User: How can a nanobody grip a site where greasy side chains sit among charges of both signs? The target is a DUF4440 domain-containing protein from Pseudomonadota.

Target sequence: MHTKALLDELVALETKLHQPSTRGDRQRLAALLHDDFREIGRSGLTYDRDQVLDALPREASPDAIHGDAFQLSLLADGLALLTYRSVRTDAQGITGSHTLRSSLWQRDTLGWRMRFHQGTPCAPFA

Starting nanobody: EVQLVESGGGLVQAGGSLRLFCAASGFTFSSAHMAWLRQAPGKRREWVALIASDGSTRYADSVKDRFTISRDNAKNTVSLQMNSLKPEDTAIYFCARLLPFDQFLWGQGTQVTVSS

Folding the sequences together gives this model.
Amino acid sequence: MHTKALLDELVALETKLHQPSTRGDRQRLAALLHDDFREIGRSGLTYDRDQVLDALPREASPDAIHGDAFQLSLLADGLALLTYRSVRTDAQGITGSHTLRSSLWQRDTLGWRMRFHQGTPCAPFA
Amino acid sequence: EVQLVESGGGLVQAGGSLRLFCAASGFTFSSAHMAWLRQAPGKRREWVALIASDGSTRYADSVKDRFTISRDNAKNTVSLQMNSLKPEDTAIYFCARLLPFDQFLWGQGTQVTVSS
């Protein structure tokens, strides 16, 4: 698999997860999350797949998450680490909450699904 | 339908106290992580206090030792006791549910005004 093509695919899936249309649709969200999905948030608090699926549909946040500086590491066949940085933009267009993020994506017979996500607070990007 | 309804805001003199309340509905409250955020005029909404589903708490440095967050899982409520209030605590205070991927859902907020 061409590394740039895989990077583009996983960035698209990561970005889709951050869209309100995906977060508001339990079936679409469930299709992107591995059965054993775990997250550690910026607060240090953790979530599992059931908590995500019970929470995010119909609980849309008005803030958008915008990511850039994506880097891909193919760790094994069907296992990829995606790292990037993000900012949160509120409904008034004000940016903040600078975050360094990592995601593990795992491919199975149903496609790529996010296995793990972590956000780490950081200073604004220079 | 998820709802977070704040109450208890008002006008108070510096050095005074207020207790805010949040009534929550439409989700499994006992498994949720909850928070209070605030937004002062012309500033970004900022985190104030957080209480995990297991009852553990964290506070922003600016309010530590003055504010106490608590929850009542039987009544689906979150409270914020605010003591030793300062003019810089003036803000709209929002009850919030912490969501995955660093999202928050918050209510309409309640105004707290601390006069000097």

Expert: It has to cover the nonpolar patches while giving nearby polar groups suitable partners. At the start, the binder's CDR3 loop lies against target helices and strands around L56, E39 and R101, while CDR1 and CDR2 touch the target's L45 strand and the adjoining loop. Nothing here is measured: the structures and outcomes all come from prediction. Numbering runs sequentially along each chain, not by an antibody scheme.

User: What does R58L do in the binder's CDR2?

Expert: It is predicted to be tolerated. The arginine hydrogen-bonds to the backbone of target S43, which leucine only grazes, and binder Q103 gains a hydrogen bond to target R23. The starting design stays the best so far.

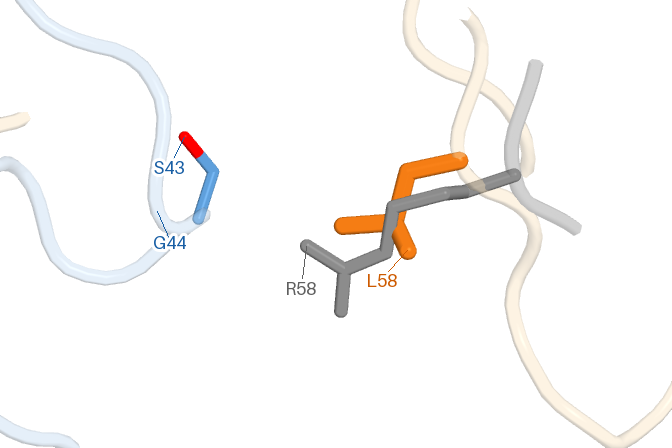
R58L beside target S43 and G44, with the old side chain gray, the new one orange and target residues blue. The close-ups each come from a single predicted structure, whose polar contacts are dashed; only those that persist from model to model count as bonds in the text.

User: And a polar residue there, R58N?

Expert: This mutant also ranks about level. Asparagine makes no lasting target contact, and the same Q103 bond appears. The arginine's bond to target S43 seems dispensable in this design.

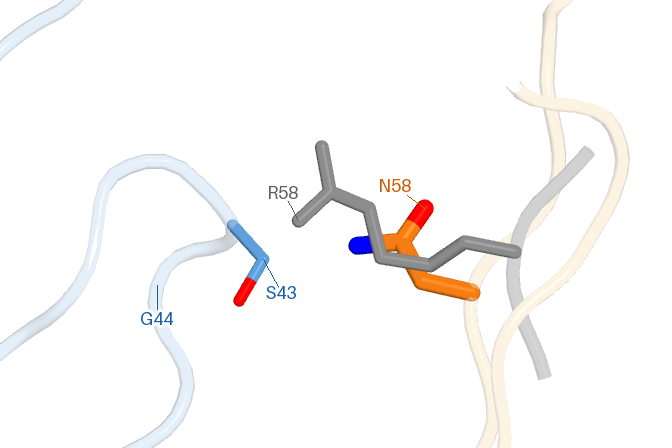
R58N with target S43 and G44.

User: What about F101N in CDR3?

Expert: The predicted effect is neutral. The binder's phenylalanine rests against target L17, F37, L56, M114 and H117. Asparagine instead hydrogen-bonds to target E59, and its backbone switches partner from E39 to R88. The pose shifts: binder D102 loses its salt bridge to target R101, while binder T28 bonds to target D54. The new contacts may offset the losses.

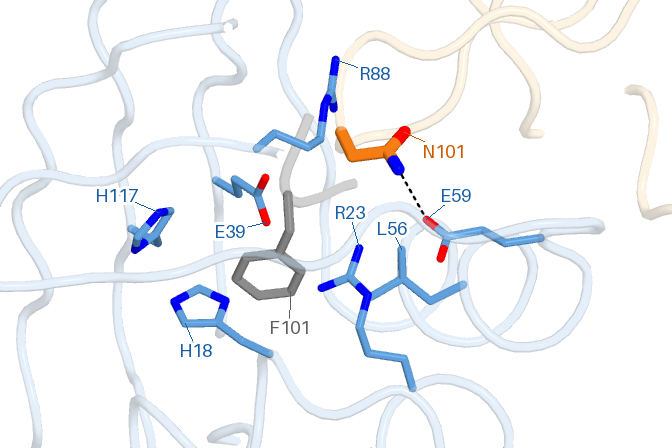
F101N among target R23, E39, L56, E59 and R88.

User: How does F101L compare?

Expert: It is about as likely to bind as the start, by the model. Leucine keeps the backbone bond to target E39 but, of the ring's nonpolar neighbors, reaches only L56. The ring appears optional at this stage, and neither replacement is kept.

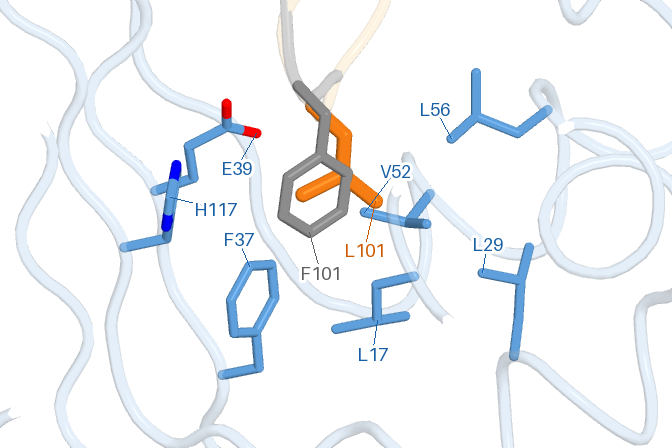
F101L near target L17, F37, E39 and L56.

User: What happens with R58N+D102W?

Expert: The pair is predicted to be severely damaging, and the model cannot place the binder reliably. In CDR3, the original D102 forms a salt bridge with target R101 and bonds to the backbone of target R42. Since R58N alone is tolerated, the likely cause is bulky, uncharged tryptophan in that polar spot.

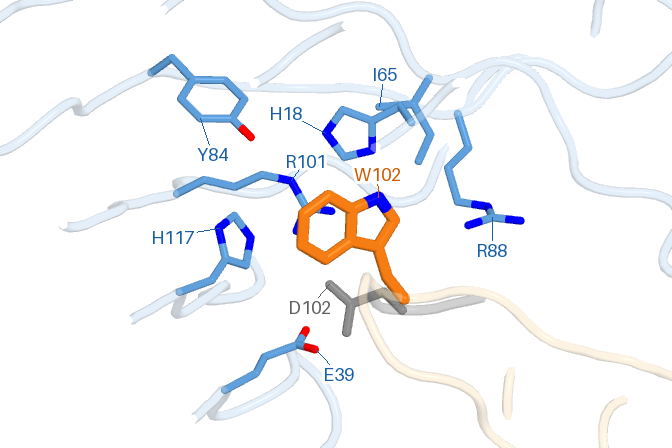
D102W with target E39, R88, R101 and H117.

User: And Q103L, one step along the loop?

Expert: The ranking hardly moves. Glutamine's hydrogen bond to target S61 gives way to leucine lying against target R23 and I65, plausibly an even trade. It is not carried forward.

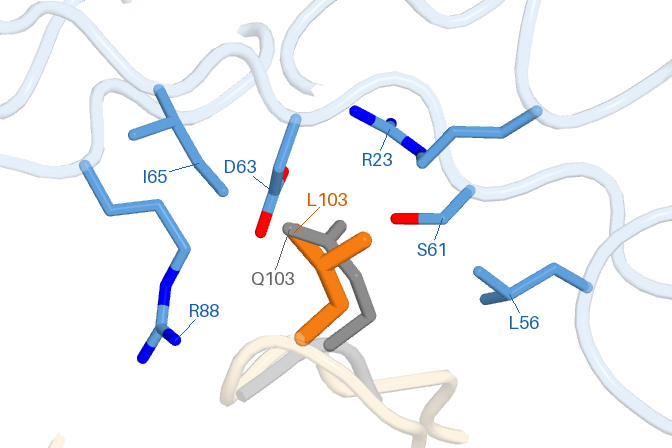
Q103L near target R23, S61 and I65.

User: What does L50F do in CDR2?

Expert: It is predicted to be tolerated, without a gain. Leucine touches target L45, whereas the larger ring leans on S43. The start remains the best design so far.

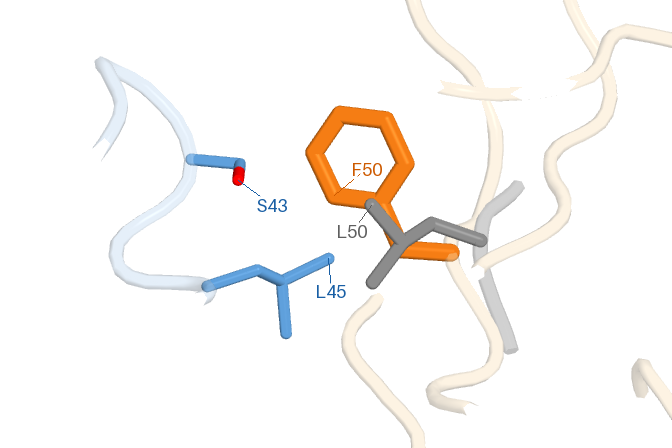
L50F beside target S43 and L45.

User: What about H33N+L98E, in CDR1 and CDR3?

Expert: This mutant ranks higher and becomes the best design so far. Binder H33 rests on target L45 and Y47; asparagine keeps the L45 contact and hydrogen-bonds to Y47. Binder L98 only brushes this region, but glutamate bonds to target S43 and Y47. Framework R44 also picks up target R88, while binder P100 and F101 lose touch with target L56. Supplying partners for the serine and tyrosine plausibly helps, though neither change can be credited alone.

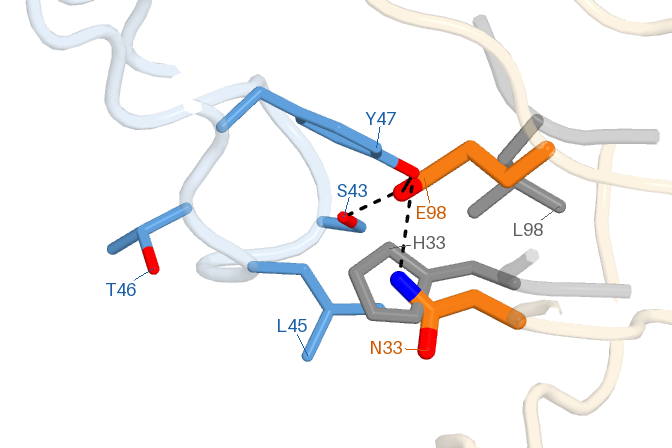
H33N+L98E against target S43, L45 and Y47.

User: On that background, how does R58Q+F101D fare?

Expert: The modelled interaction gets much weaker, so the pair is dropped. Glutamine keeps the bond to the backbone of target S43 but loses the L45 contact. Aspartate trades the ring's contacts with target R23 and F37 for salt bridges to target R88 and R101. A charge near target E39 and binder D102 may cost more than those bridges return, but R58Q is not tested separately.

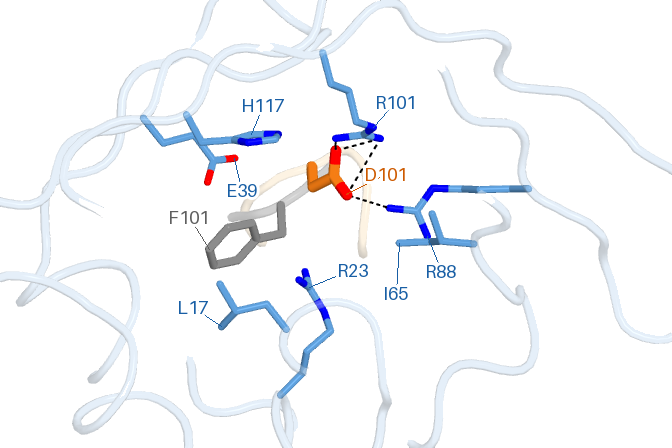
F101D among target R23, E39, R88 and R101.

User: What if the binder's glutamate is shortened, E98D?

Expert: The predicted effect is neutral. Aspartate still hydrogen-bonds to target Y47 and now touches L45, but loses the bond to S43. That suggests Y47 is the more important partner. E98 stays.

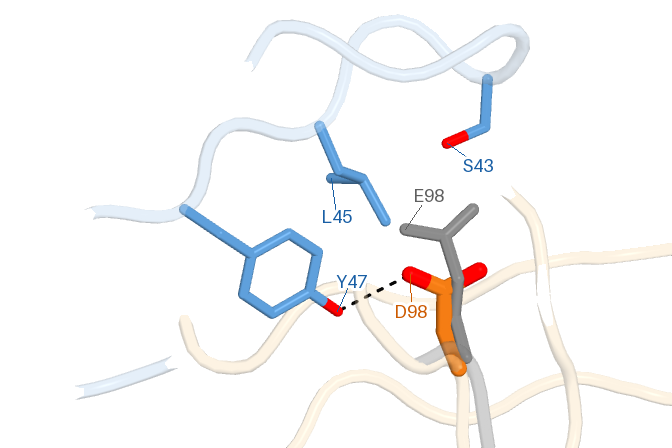
E98D with target S43, L45 and Y47.

User: And F104Y in CDR3?

Expert: It is more likely to bind, by the model, and joins the best design so far. The phenylalanine's backbone bonds to target E59, yet tyrosine has no consistent target contact, and binder R58 loses target L45. The contacts do not explain this gain.

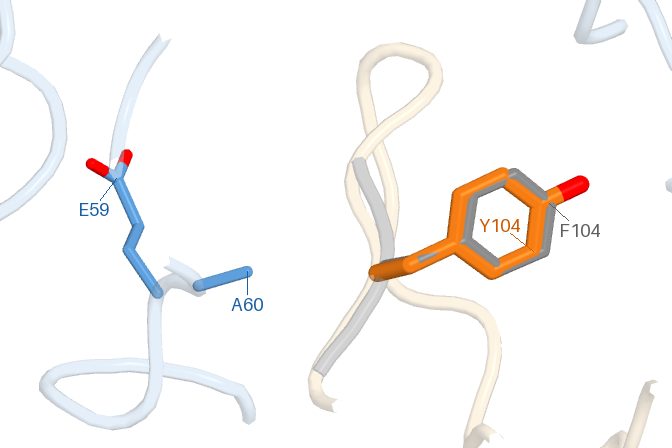
F104Y near target E59 and A60.

User: What about its neighbor, L105V?

Expert: It ranks about the same and is not kept. Leucine skims target R58, E59 and A60, and valine skims only target R58, so there seems little to lose by trimming it.

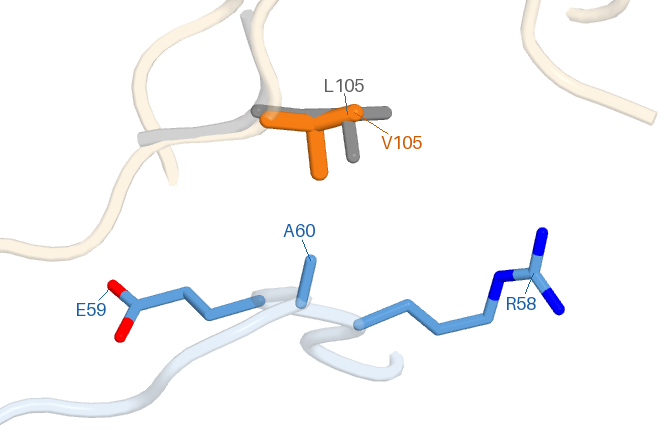
L105V beside target R58, E59 and A60.

User: What does Q103S do?

Expert: It is predicted to be advantageous and is carried forward. By now the binder's glutamine lies against target R23 and E59 without bonding to either. Serine gives up R23 but hydrogen-bonds to E59, and binder E98 adds contacts with target Y47. A short hydroxyl side chain may be well placed to donate to that carboxylate.

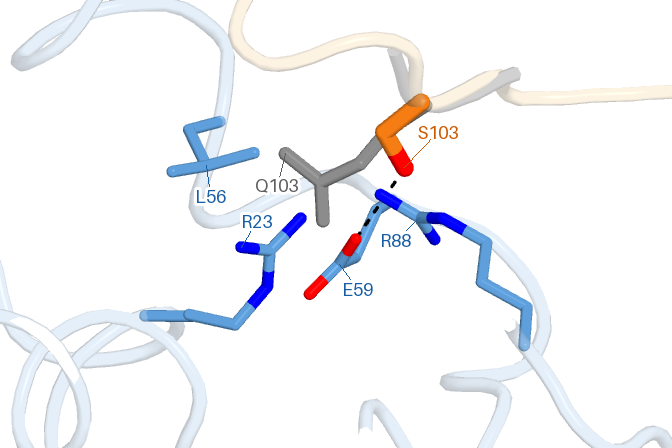
Q103S with target R23, L56, E59 and R88.

User: How does P100T+D102Q fare in CDR3?

Expert: The predicted effect is strongly negative, with no dependable placement of the binder. Proline had rested on target Y47 and V52, and aspartate had paired with target R101. Losing proline's rigidity, aspartate's charge or both could be responsible.

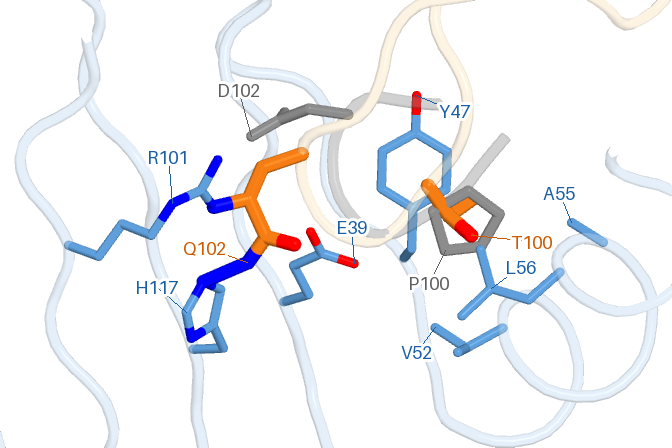
P100T+D102Q near target Y47, V52, E39 and R101.

User: And F101Q+D102Q?

Expert: This mutant ranks lower and is set aside. Binder Q101 hydrogen-bonds to target E39 and touches L56, but abandons the ring's contacts with L17, F37, V52, M114 and H117. Binder Q102 removes a like-charge approach to target E39, yet reduces the salt bridge with target R101 to a hydrogen bond. The added polar contacts apparently fail to compensate, though the two changes cannot be separated.

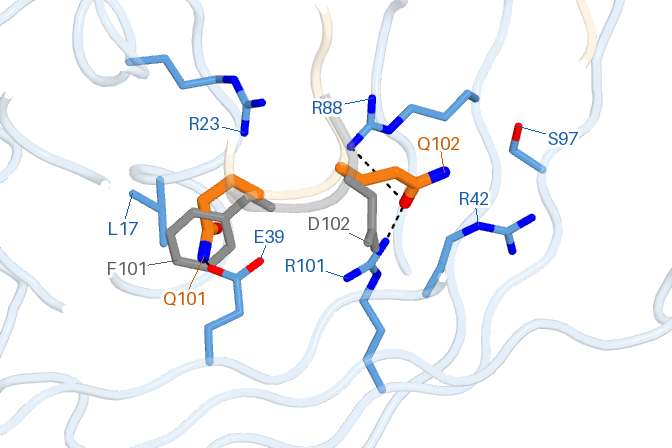
F101Q+D102Q among target L17, E39, R42, R88 and R101.

User: What about S103N?

Expert: It is less likely to bind, by the model, so serine stays. Asparagine bonds to target R88 instead of E59, and binder Y104 and W106 both lose their contacts with target A60. This fits the idea that serine helps hold the loop against that stretch of the target.

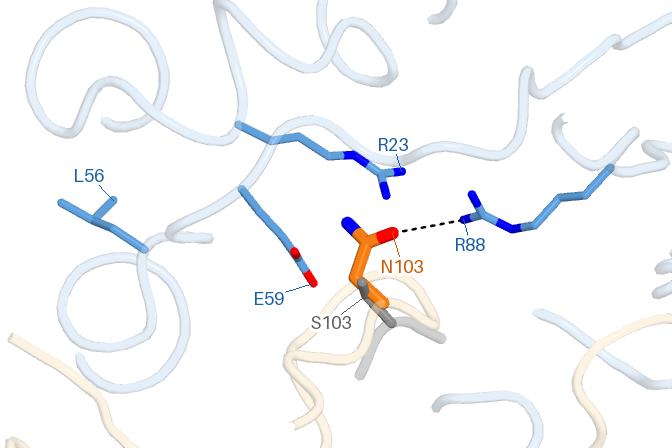
S103N with target R23, L56, E59 and R88.

User: Which design is best overall?

Expert: The one carrying H33N+L98E+Q103S+F104Y. It ranks far higher than the start, and its predicted interface is confident.

Final sequence: EVQLVESGGGLVQAGGSLRLFCAASGFTFSSANMAWLRQAPGKRREWVALIASDGSTRYADSVKDRFTISRDNAKNTVSLQMNSLKPEDTAIYFCARELPFDSYLWGQGTQVTVSS

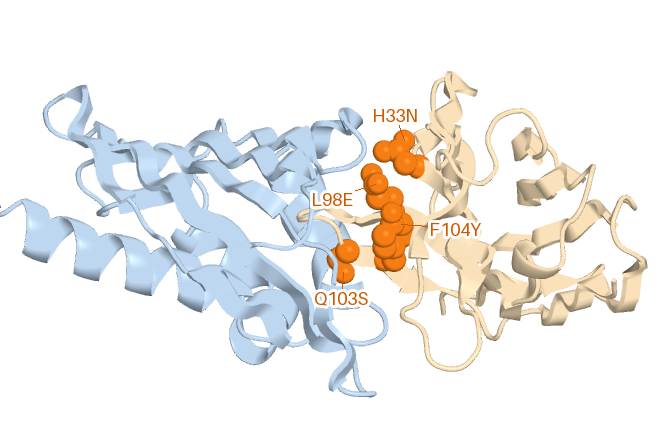
The final complex, with the target pale blue, the binder pale orange and the side chains that differ from the start as orange spheres.

User: So what does this target want from a binder?

Expert: The predictions favor hydrogen-bonding partners for target Y47, supplied together by binder N33 and an acid at 98, either glutamate or aspartate. They favor a small hydroxyl at binder 103 facing target E59, and tyrosine at 104, for reasons that remain unclear. Framework R44 also contributes contacts, including a salt bridge to target D63, but is never varied.

At the center, the best design keeps P100 on target Y47 and V52, F101 in the largely nonpolar patch around target F37, and D102 paired with target R101. Every mutant that replaces D102 ranks lower, although each carries a second change. Binder 101 accepts leucine or asparagine in the starting design, while aspartate and glutamine appear only in pairs that rank lower. Binder positions 50, 58 and 105 tolerate the single changes tried.

The predictions argue against removing the charge at binder 102 or adding bulk there, against asparagine in place of S103, and, more tentatively, against an acid at binder 101.